Nanobody mutations against a plant SUI1 domain-containing protein

The target is a SUI1 domain-containing protein from the Pentapetalae, a large group of flowering plants.

Target sequence: MIGSEIEIPTHFDPFTEAKELGGVGAKEYIHIRIQQRNGKKKLTTVQGLKELGLEKILKDLKKELCCNGNVVQDKEHGKIIQLQGDHRKNVSQLLVQAGLVMKDQIKIHGF

Starting nanobody sequence: EVQLVESGGGVVQPGGSLRLSCVASRIISPFGQFAWYRQTPGNQRDWLATIAYLDRTTYADSVKGRFTVSRDNAKNTVYLQMNSLRPEDTALYYCRDENKGYWGQGTLVTVSS

Computed backbone of the complex, before any changes:
Amino acid sequence: MIGSEIEIPTHFDPFTEAKELGGVGAKEYIHIRIQQRNGKKKLTTVQGLKELGLEKILKDLKKELCCNGNVVQDKEHGKIIQLQGDHRKNVSQLLVQAGLVMKDQIKIHGF
Amino acid sequence: EVQLVESGGGVVQPGGSLRLSCVASRIISPFGQFAWYRQTPGNQRDWLATIAYLDRTTYADSVKGRFTVSRDNAKNTVYLQMNSLRPEDTALYYCRDENKGYWGQGTLVTVSS
């Protein structure tokens, strides 16, 4: 359904923003994954977010979601946000609500 | 639920300036998006400006360069600084929580010589 609710495409254009940042591979997506270590609690990872100040975003996510987390450097994928617990849906919603990404730029993965 | 109250409207001459305030009844999330709109009688509300996470802002072409949206989360307040006002800026001005869809009651700005 297009245009029936208050949509704000003219206020933000994440498609232009993502296009101007360039692509890596076929498309640039934000990947939100769940990981479970050897009998331990689950971790949510956020990969591909190209914003400056990922530490600030992490700090705000930790407060909003009431969870622990950190930013780690991955050899292949750059900086990745890690959050303790399964926050895949909530993180996706917050990033879209904040205007950082469009919903169709996010891939949520289950494991 | 958030209540939004605008203030700072008034009568001003063309070329003048006003600063509007929008006070929220609850703490503003840093992830929240807020916007300013205006409405003249018989017309739909027109979007003017949005402020989002990390204070990222966007503006309608009709006000770009003249209006500045900002916020102070410690005061639960969003501002609209309006400079170089024109008679066509005369309207009822609203703030809106873009994520939740809540509107304020509006504040009247009249620009007349």
């Amino acid at each position: 359904m297009i245009g029936s609710e208050i949509e704000i495409p003219t206020h933000f254009d994440p498609f232009t923003e993502a296009k101007e940042l360039g692509g890596v591979g076929a498309k640039e997506y934000i990947h939100i994954r769940i990981q479970q270590r050897n009998g331990k609690k689950k971790l949510t990872t956020v990969q591909g977010l190209k914003e400056l100040g990922l530490e600030k975003i992490l700090k705000d996510l930790k407060k909003e979601l009431c969870c622990n987390g950190n930013v780690v450097q991955d050899k292949e994928h750059g900086k990745i946000i890690q959050l303790q617990g399964d926050h895949r849906k909530n993180v996706s919603q917050l990033l879209v609500q904040a205007g950082l990404v469009m919903k169709d730029q996010i891939k949520i993965h289950g494991f | 639920e958030v209540q939004l109250v605008e203030s700072g409207g008034g009568v001003v001459q063309p070329g003048g300036s006003l600063r509007l305030s929008c006070v929220a009844s609850r703490i503003i999330s840093p992830f929240g998006q807020f916007a300013w709109y205006r409405q003249t009688p018989g017309n739909q509300r027109d979007w003017l400006a949005t402020i989002a996470y990390l204070d990222r802002t966007t503006y309608a072409d009709s006000v770009k360069g003249r209006f500045t949206v900002s916020r102070d989360n410690a005061k639960n307040t969003v501002y609209l600084q309006m400079n170089s006002l024109r008679p066509e800026d005369t309207a009822l001005y609203y703030c809106r929580d873009e994520n939740k869809g809540y509107w304020g009651q509006g504040t009247l700005v009249t620009v007349s010589s």

The site is mainly helical, spanning target Lys56 to Glu64 and Gln93 to Ala98, with neighbouring loop residues Glu51, Gly53, Gly99 and Leu100. All structures and binding outcomes here are computed, not measured. Numbering is sequential along each chain, without an antibody numbering scheme. Every mutation is in the binder, and each mutant is made from and compared with the running best, initially the starting nanobody.

1. Is p.Leu54Phe predicted to make the binder stickier to the target? Leu54, in CDR2, rests against target Lys56.

Result: Yes, it is predicted to be stickier, and it becomes the running best. Phe54 reaches target Gly53, Lys56, Ile57 and Leu100, while binder Tyr53 gains a hydrogen bond to the target's Lys56 backbone. The broad ring probably covers this partly hydrophobic patch more fully than leucine.

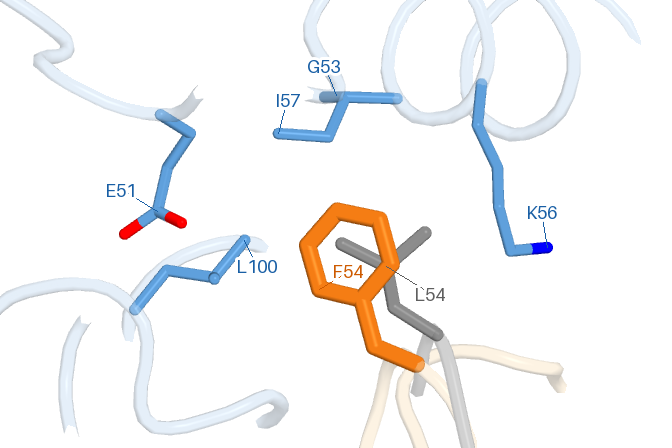
p.Leu54Phe beside target Gly53, Lys56, Ile57 and Leu100, with the old side chain gray, the new one orange and target residues blue. Each close-up shows one of several predicted models, with close polar atoms joined by dashes; only those that persist from model to model count as bonds in the text.

2. Is p.Ser29Tyr worth making? Ser29, in CDR1, hydrogen-bonds to target Glu64.

Result: Probably not; binding is predicted to fall sharply. No reliable pose emerges, so new contacts cannot be read. Tyrosine keeps a hydroxyl but may hold it too far out to replace serine's.

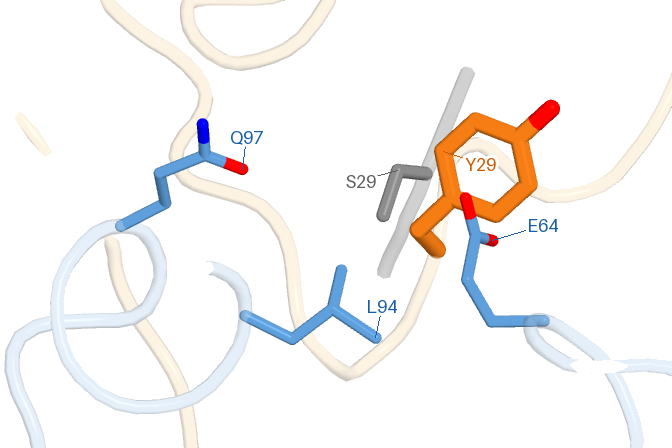
p.Ser29Tyr with target Glu64, Leu94 and Gln97.

3. Is p.Ser29Lys/p.Pro30Ala/p.Phe31Leu predicted to bind worse? In CDR1, Ser29 bonds to target Glu64, Pro30 lies against target Asp60, and Phe31 contacts target Asp60, Leu61, Glu64, Leu94 and Ala98.

Result: Yes, far worse in the prediction, with no trustworthy pose. Losing the ring between the target's helices is a plausible cause, but the three mutations cannot be separated.

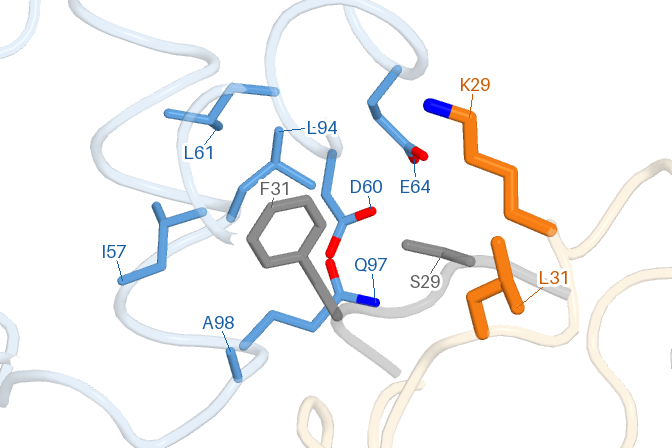
p.Phe31Leu and p.Ser29Lys, overlaid on the earlier pose, with target Leu61, Glu64 and Leu94.

4. Does p.Ser29Pro improve predicted binding, or is it a liability? It replaces the CDR1 serine that bonds to target Glu64.

Result: It is a predicted liability. The binder shifts, and Pro29 only grazes target Glu64. Proline cannot donate a hydrogen bond and constrains the backbone, either of which could explain the loss.

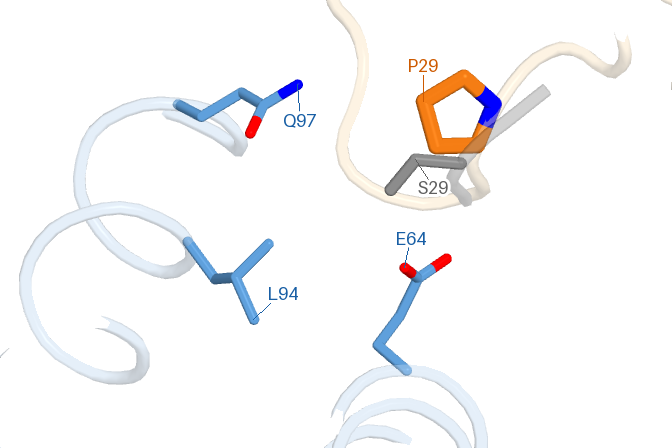
p.Ser29Pro with target Glu64, Leu94 and Gln97.

5. Might p.Thr58Asn be expected to bind more poorly? Thr58, in CDR2, now only brushes target Phe12.

Result: No; predicted binding is similar, and the running best stands. The pose moves and Asn58 meets target Pro14. One peripheral contact seems about as useful as the other.

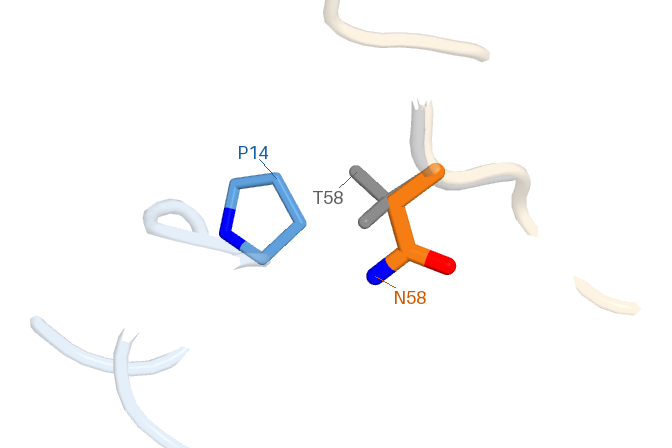
p.Thr58Asn near target Pro14, with the old binder overlaid on the new pose.

6. Is p.Tyr53Met/p.Phe54His/p.Tyr59Gln predicted to make the binder stickier? In CDR2, Tyr53 hydrogen-bonds to target Asp60 and the Lys56 backbone and contacts target Ile57, Ala98 and Leu100. Phe54 covers the adjoining patch, while Tyr59 has no consistent contact.

Result: No, it is predicted to be much less sticky, and its placement is uncertain. Methionine lacks tyrosine's hydroxyl and histidine is more polar than phenylalanine, so both neighbouring contacts may suffer.

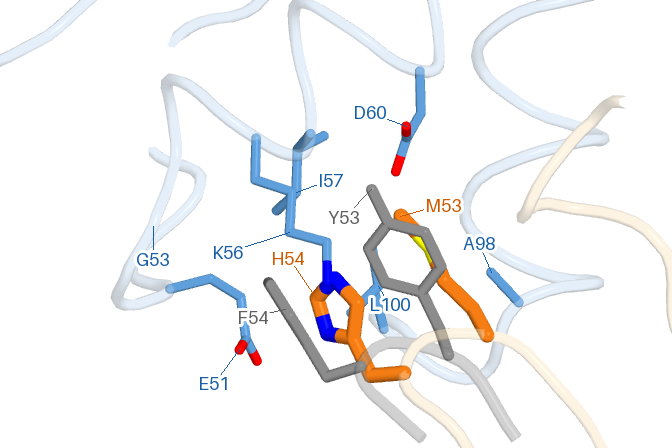
p.Tyr53Met and p.Phe54His with target Lys56, Ile57, Asp60 and Leu100.

7. Is p.Gly32Val/p.Ala52Asn/p.Asn99Tyr worth making? Gly32 in CDR1 skims target Gln97, and Ala52 in CDR2 skims target Ala98. Asn99 in CDR3 lies against target Gln97 and bonds to its backbone.

Result: Probably, yes. A gain in binding is predicted, and all three mutations are carried forward. In a shifted pose, Asn52 hydrogen-bonds to the target's Gly99 backbone, Tyr99 lies on target Val96 and Gln97, and Val32 makes only light contact. The backbones of binder Phe31 and Gln33 now bond to target Gln97, replacing an earlier Gln33 bond. A closer fit around this helix end may explain the gain, though no single mutation can be credited.

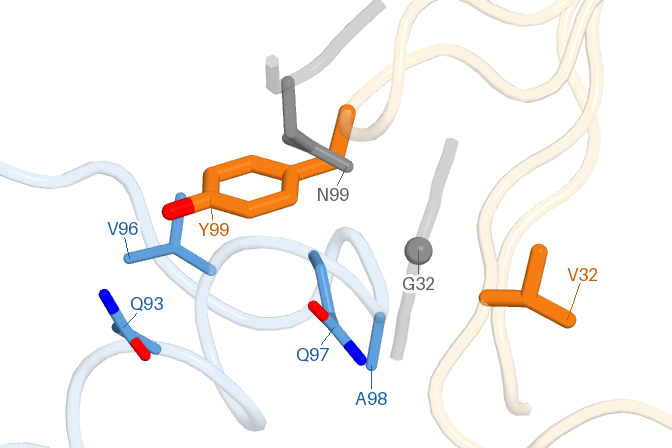
p.Asn99Tyr and p.Gly32Val with target Val96, Gln97 and Ala98.

8. Is p.Val32Gly/p.Phe54Leu/p.Tyr99Asn predicted to bind worse? Val32 lightly touches target Gln97 and Ala98, Phe54 covers target Glu51, Gly53, Ile57 and Leu100, and Tyr99 contacts target Val96 and Gln97.

Result: Yes, much worse by prediction. The pose shifts, Leu54 misses target Gly53 and Ile57, and Asn99 misses target Val96. Binder Ser29 loses its bond to target Glu64, and the Phe31 and Gln33 backbone bonds to target Gln97 disappear. This is the starting sequence plus Asn52, so that residue alone appears insufficient to sustain the improved fit.

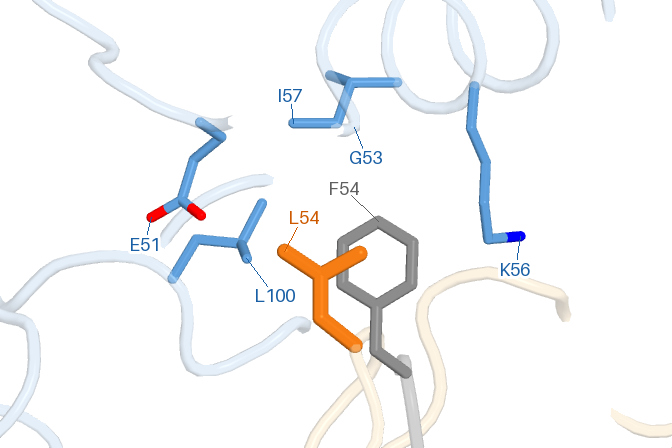
p.Phe54Leu with target Glu51, Lys56, Ile57 and Leu100.

9. Does p.Gln33Phe/p.Tyr53Asn/p.Lys100Gln improve predicted binding, or is it a liability? Gln33 contacts target Gly99 and pairs its backbone with that of target Gln97. Tyr53 bonds to target Lys56, Asp60 and Ala98, while Lys100 in CDR3 grazes target Gln97.

Result: It is a large predicted liability, with no dependable pose. Asparagine is probably too short to span Tyr53's contacts, and a ring at binder position 33 may crowd the helix end.

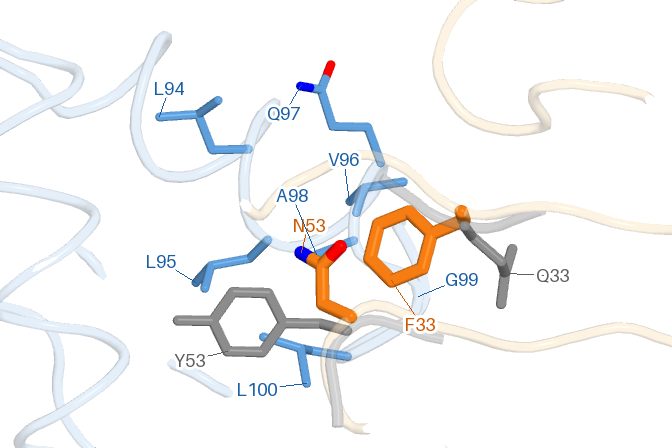
p.Tyr53Asn and p.Gln33Phe, overlaid on the earlier pose, with target Gln97, Ala98, Gly99 and Leu100.

10. Might p.Ser29Lys/p.Phe31Tyr/p.Asn52Leu be expected to bind more poorly? Ser29 bonds to target Glu64, Phe31 sits against target Asp60, Leu61, Leu94 and Ala98, and Asn52 bonds to the target's Gly99 backbone.

Result: Yes, far poorer binding is expected, and the model finds no convincing pose. Leucine cannot make asparagine's side-chain bond, and tyrosine may push a hydroxyl among the target's leucines. Lys29 could also contribute.

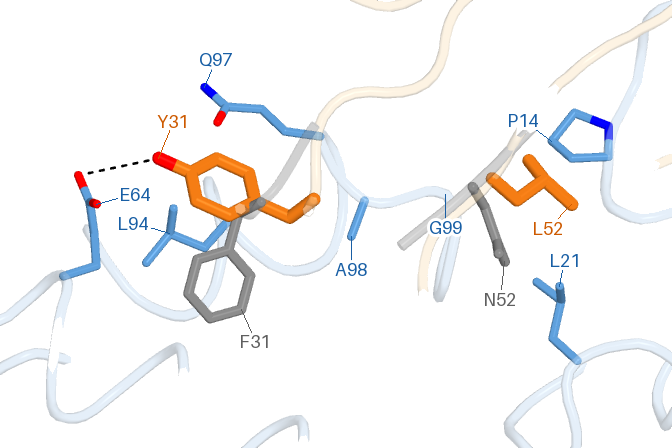
p.Phe31Tyr and p.Asn52Leu with target Glu64, Leu94, Ala98 and Gly99.

11. Is p.Phe31Met/p.Asn52Gln/p.Arg56Ile predicted to make the binder stickier? Phe31 nestles by target Leu61, Leu94 and Ala98, Asn52 bonds to target Gly99, and Arg56 in CDR2 forms a salt bridge with target Glu51.

Result: No, it is predicted to be far less sticky. In an altered pose, Met31 keeps the leucine contacts but loses target Ala98 and the bond to target Gln97. Gln52 bonds to the target's Gln97 backbone instead of Gly99, and Ile56 finds no steady partner. The lost salt bridge and displaced hydrogen bonds may all contribute.

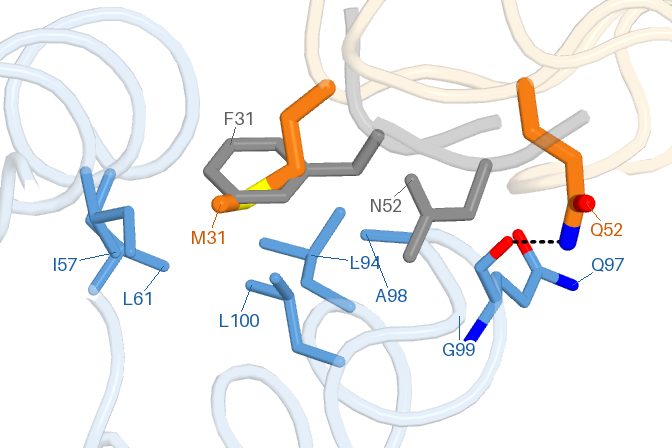
p.Phe31Met and p.Asn52Gln with target Leu61, Leu94, Gln97 and Gly99.

12. Is p.Phe31Trp worth making? Phe31 contacts target Asp60, Leu61, Leu94 and Ala98, and its backbone bonds to target Gln97.

Result: Probably not; a steep fall in binding is predicted. Trp31 keeps those packing partners and adds target Gln97, but its backbone bond switches to target Ala98. The binder moves, losing the Ser29 bond to target Glu64 and the contact of framework Trp47 with target His11. The larger ring seems to fit only by displacing its neighbours.

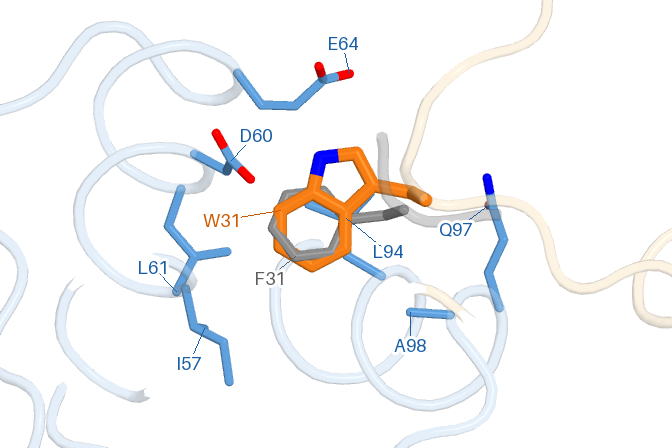
p.Phe31Trp with target Asp60, Leu61, Leu94, Gln97 and Ala98.

13. Is p.Gln33His/p.Phe54Arg/p.Tyr99Ser predicted to bind worse? Gln33 meets target Gln97 and Gly99, Phe54 covers target Glu51, Gly53, Ile57 and Leu100, and Tyr99 rests on target Val96 and Gln97.

Result: Yes, predicted binding is much worse. The pose changes, with His33 bonding to the target's Gln97 backbone. Arg54 gains a salt bridge to target Glu51 but leaves Gly53 and Ile57, and Ser99 leaves target Val96. The new charge pair apparently cannot offset the combined losses, which include two aromatic rings.

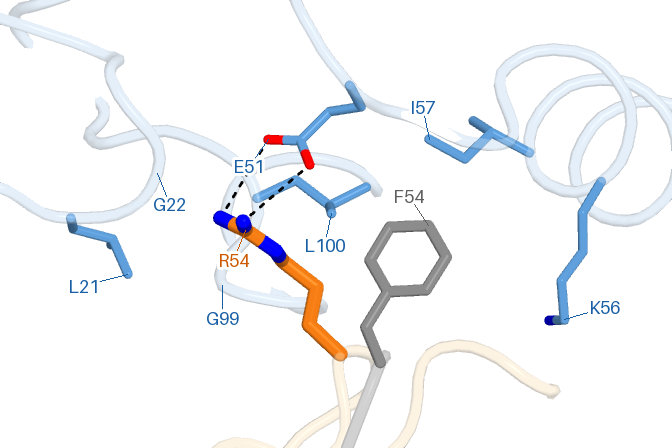
p.Phe54Arg with target Glu51, Ile57 and Leu100.

14. Does p.Pro30Arg/p.Arg96Thr/p.Lys100Asn improve predicted binding, or is it a liability? Pro30 lies against target Asp60. In CDR3, Arg96 and Lys100 only graze target Pro9 and Gln97, respectively.

Result: It improves predicted binding and becomes the running best. Arg30 contacts target Asp60 and Lys63 and forms both a salt bridge and a backbone hydrogen bond with target Glu64. Binder Ser29 adds a bond to target Gln97, while Thr96 and Asn100 make little or no contact. Arginine plausibly suits this acidic helix face despite the like charge of target Lys63, but its effect is not isolated.

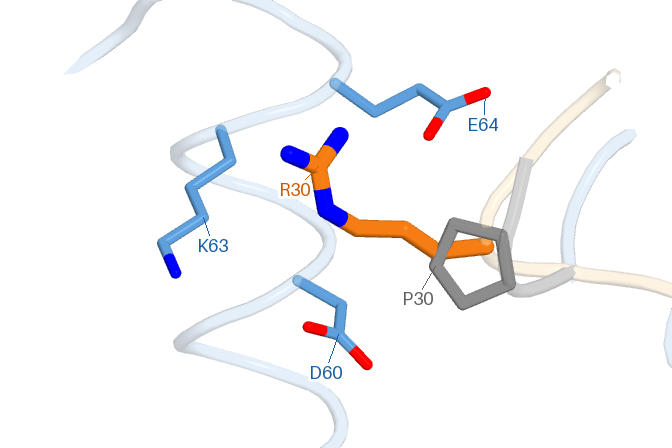
p.Pro30Arg with target Asp60, Lys63 and Glu64.

15. Might p.Phe31Asn/p.Gln33Val/p.Phe54Trp be expected to bind more poorly? Phe31 sits by target Leu61 and Leu94, Gln33 meets target Gln97 and Gly99, and Phe54 covers the patch around target Ile57 and Leu100.

Result: Yes, much poorer binding is expected, with no credible pose. Small, polar asparagine seems ill suited to the target's leucines, although the other mutations may share responsibility.

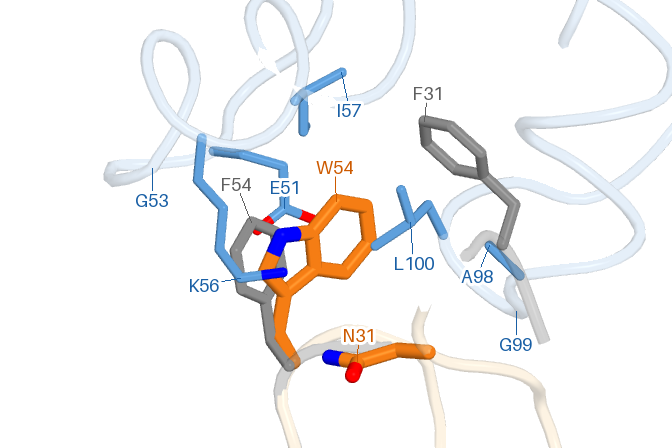
p.Phe54Trp and p.Phe31Asn, overlaid on the earlier pose, with target Lys56, Ile57, Ala98 and Leu100.

16. Is p.Phe31Val/p.Tyr53Ile/p.Asn100Leu predicted to make the binder stickier? Phe31 and Tyr53 both contact target Asp60 and Ala98, among other partners, while Asn100 brushes target Gln97.

Result: No, it is predicted to be far less sticky, and no pose is well supported. Valine and isoleucine are hydrophobic but probably lack the reach and flat faces of the rings they replace.

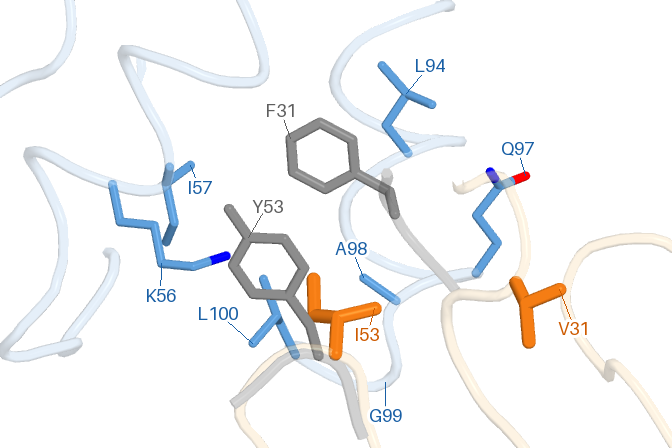
p.Tyr53Ile and p.Phe31Val, overlaid on the earlier pose, with target Ile57, Leu94, Ala98 and Leu100.

17. Is p.Tyr53Leu/p.Arg56Tyr/p.Tyr99Phe worth making? Tyr53 bonds to target Lys56, Asp60 and Ala98, Arg56 pairs with target Glu51, and Tyr99 rests on target Val96 and Gln97.

Result: Probably not; predicted binding drops heavily and the pose is unresolved. Removing Tyr53's ring and hydroxyl along with Arg56's charge is a likelier cause than the conservative change to Phe99.

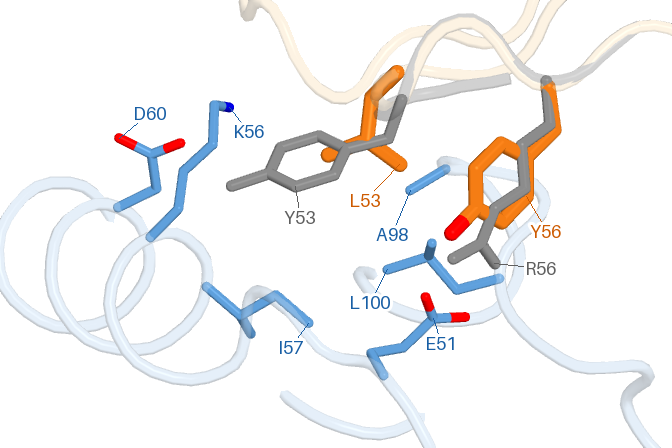
p.Tyr53Leu and p.Arg56Tyr, overlaid on the earlier pose, with target Glu51, Lys56 and Asp60.

18. Is p.Ser29His/p.Tyr53Trp/p.Asn100Ser predicted to bind worse? Ser29 bonds to target Glu64 and Gln97, Tyr53 combines its hydrogen bonds with packing on target Ile57 and Leu100, and Asn100 skims target Gln97.

Result: Yes, far worse in the prediction, without a reliable pose. Histidine and tryptophan can both form hydrogen bonds, but their bulk and geometry may not suit these sites.

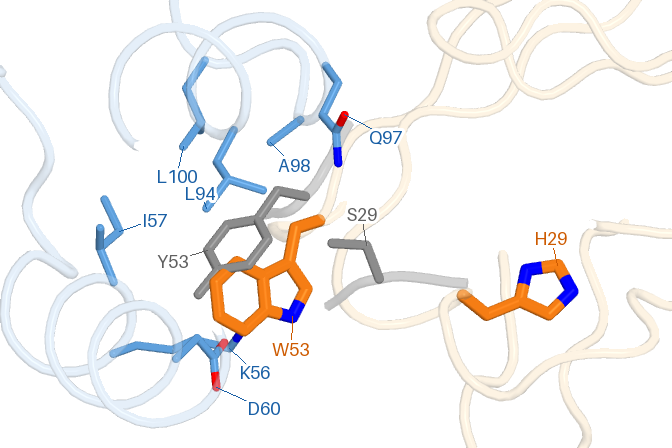
p.Tyr53Trp and p.Ser29His, overlaid on the earlier pose, with target Lys56, Asp60 and Gln97.

The best design overall is mutant 14, which carries p.Pro30Arg/p.Gly32Val/p.Ala52Asn/p.Leu54Phe/p.Arg96Thr/p.Asn99Tyr/p.Lys100Asn. It is predicted to bind far better than the starting nanobody, with a confidently modelled interface.

Final sequence: EVQLVESGGGVVQPGGSLRLSCVASRIISRFVQFAWYRQTPGNQRDWLATINYFDRTTYADSVKGRFTVSRDNAKNTVYLQMNSLRPEDTALYYCTDEYNGYWGQGTLVTVSS

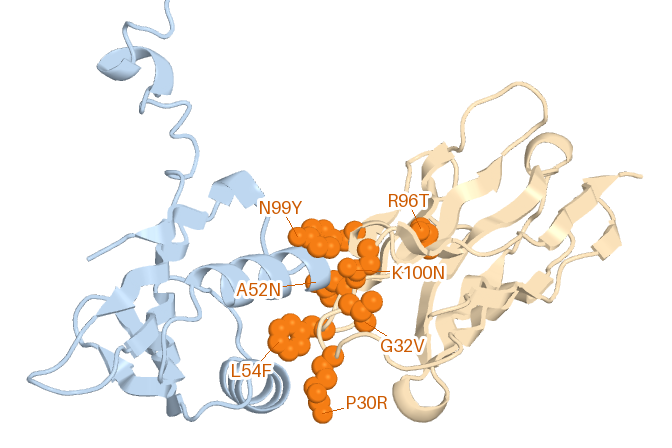
The whole final complex, with the target pale blue, the binder pale orange and side chains that differ from the start as orange spheres.

The predictions favor a binder built around three aromatic side chains: Phe31 against target Leu61, Leu94 and Ala98; Tyr53 across target Ile57 and Leu100, bonding to target Lys56 and Asp60; and Phe54 on the adjoining patch. Single mutations support phenylalanine over tryptophan at binder position 31 and over leucine at 54. The case for Tyr53 rests on its contacts and on combined mutants.

Around this core, the predictions favor small, polar Ser29 for target Glu64 and Gln97, and positively charged Arg30 and Arg56 for target Glu64 and Glu51. At the end of the target helix, binder Gln33 and Asn52 bond to the backbone of target Gln97 and Gly99, while binder Tyr99 covers target Val96 and Gln97. Of these positions, only 29 is tested alone.

The changes to avoid, by these predictions, are bulk or proline at binder position 29, a larger ring at 31, and combinations that strip out the core rings or their polar partners. A new contact appears to be worth little when it displaces the rest of the interface.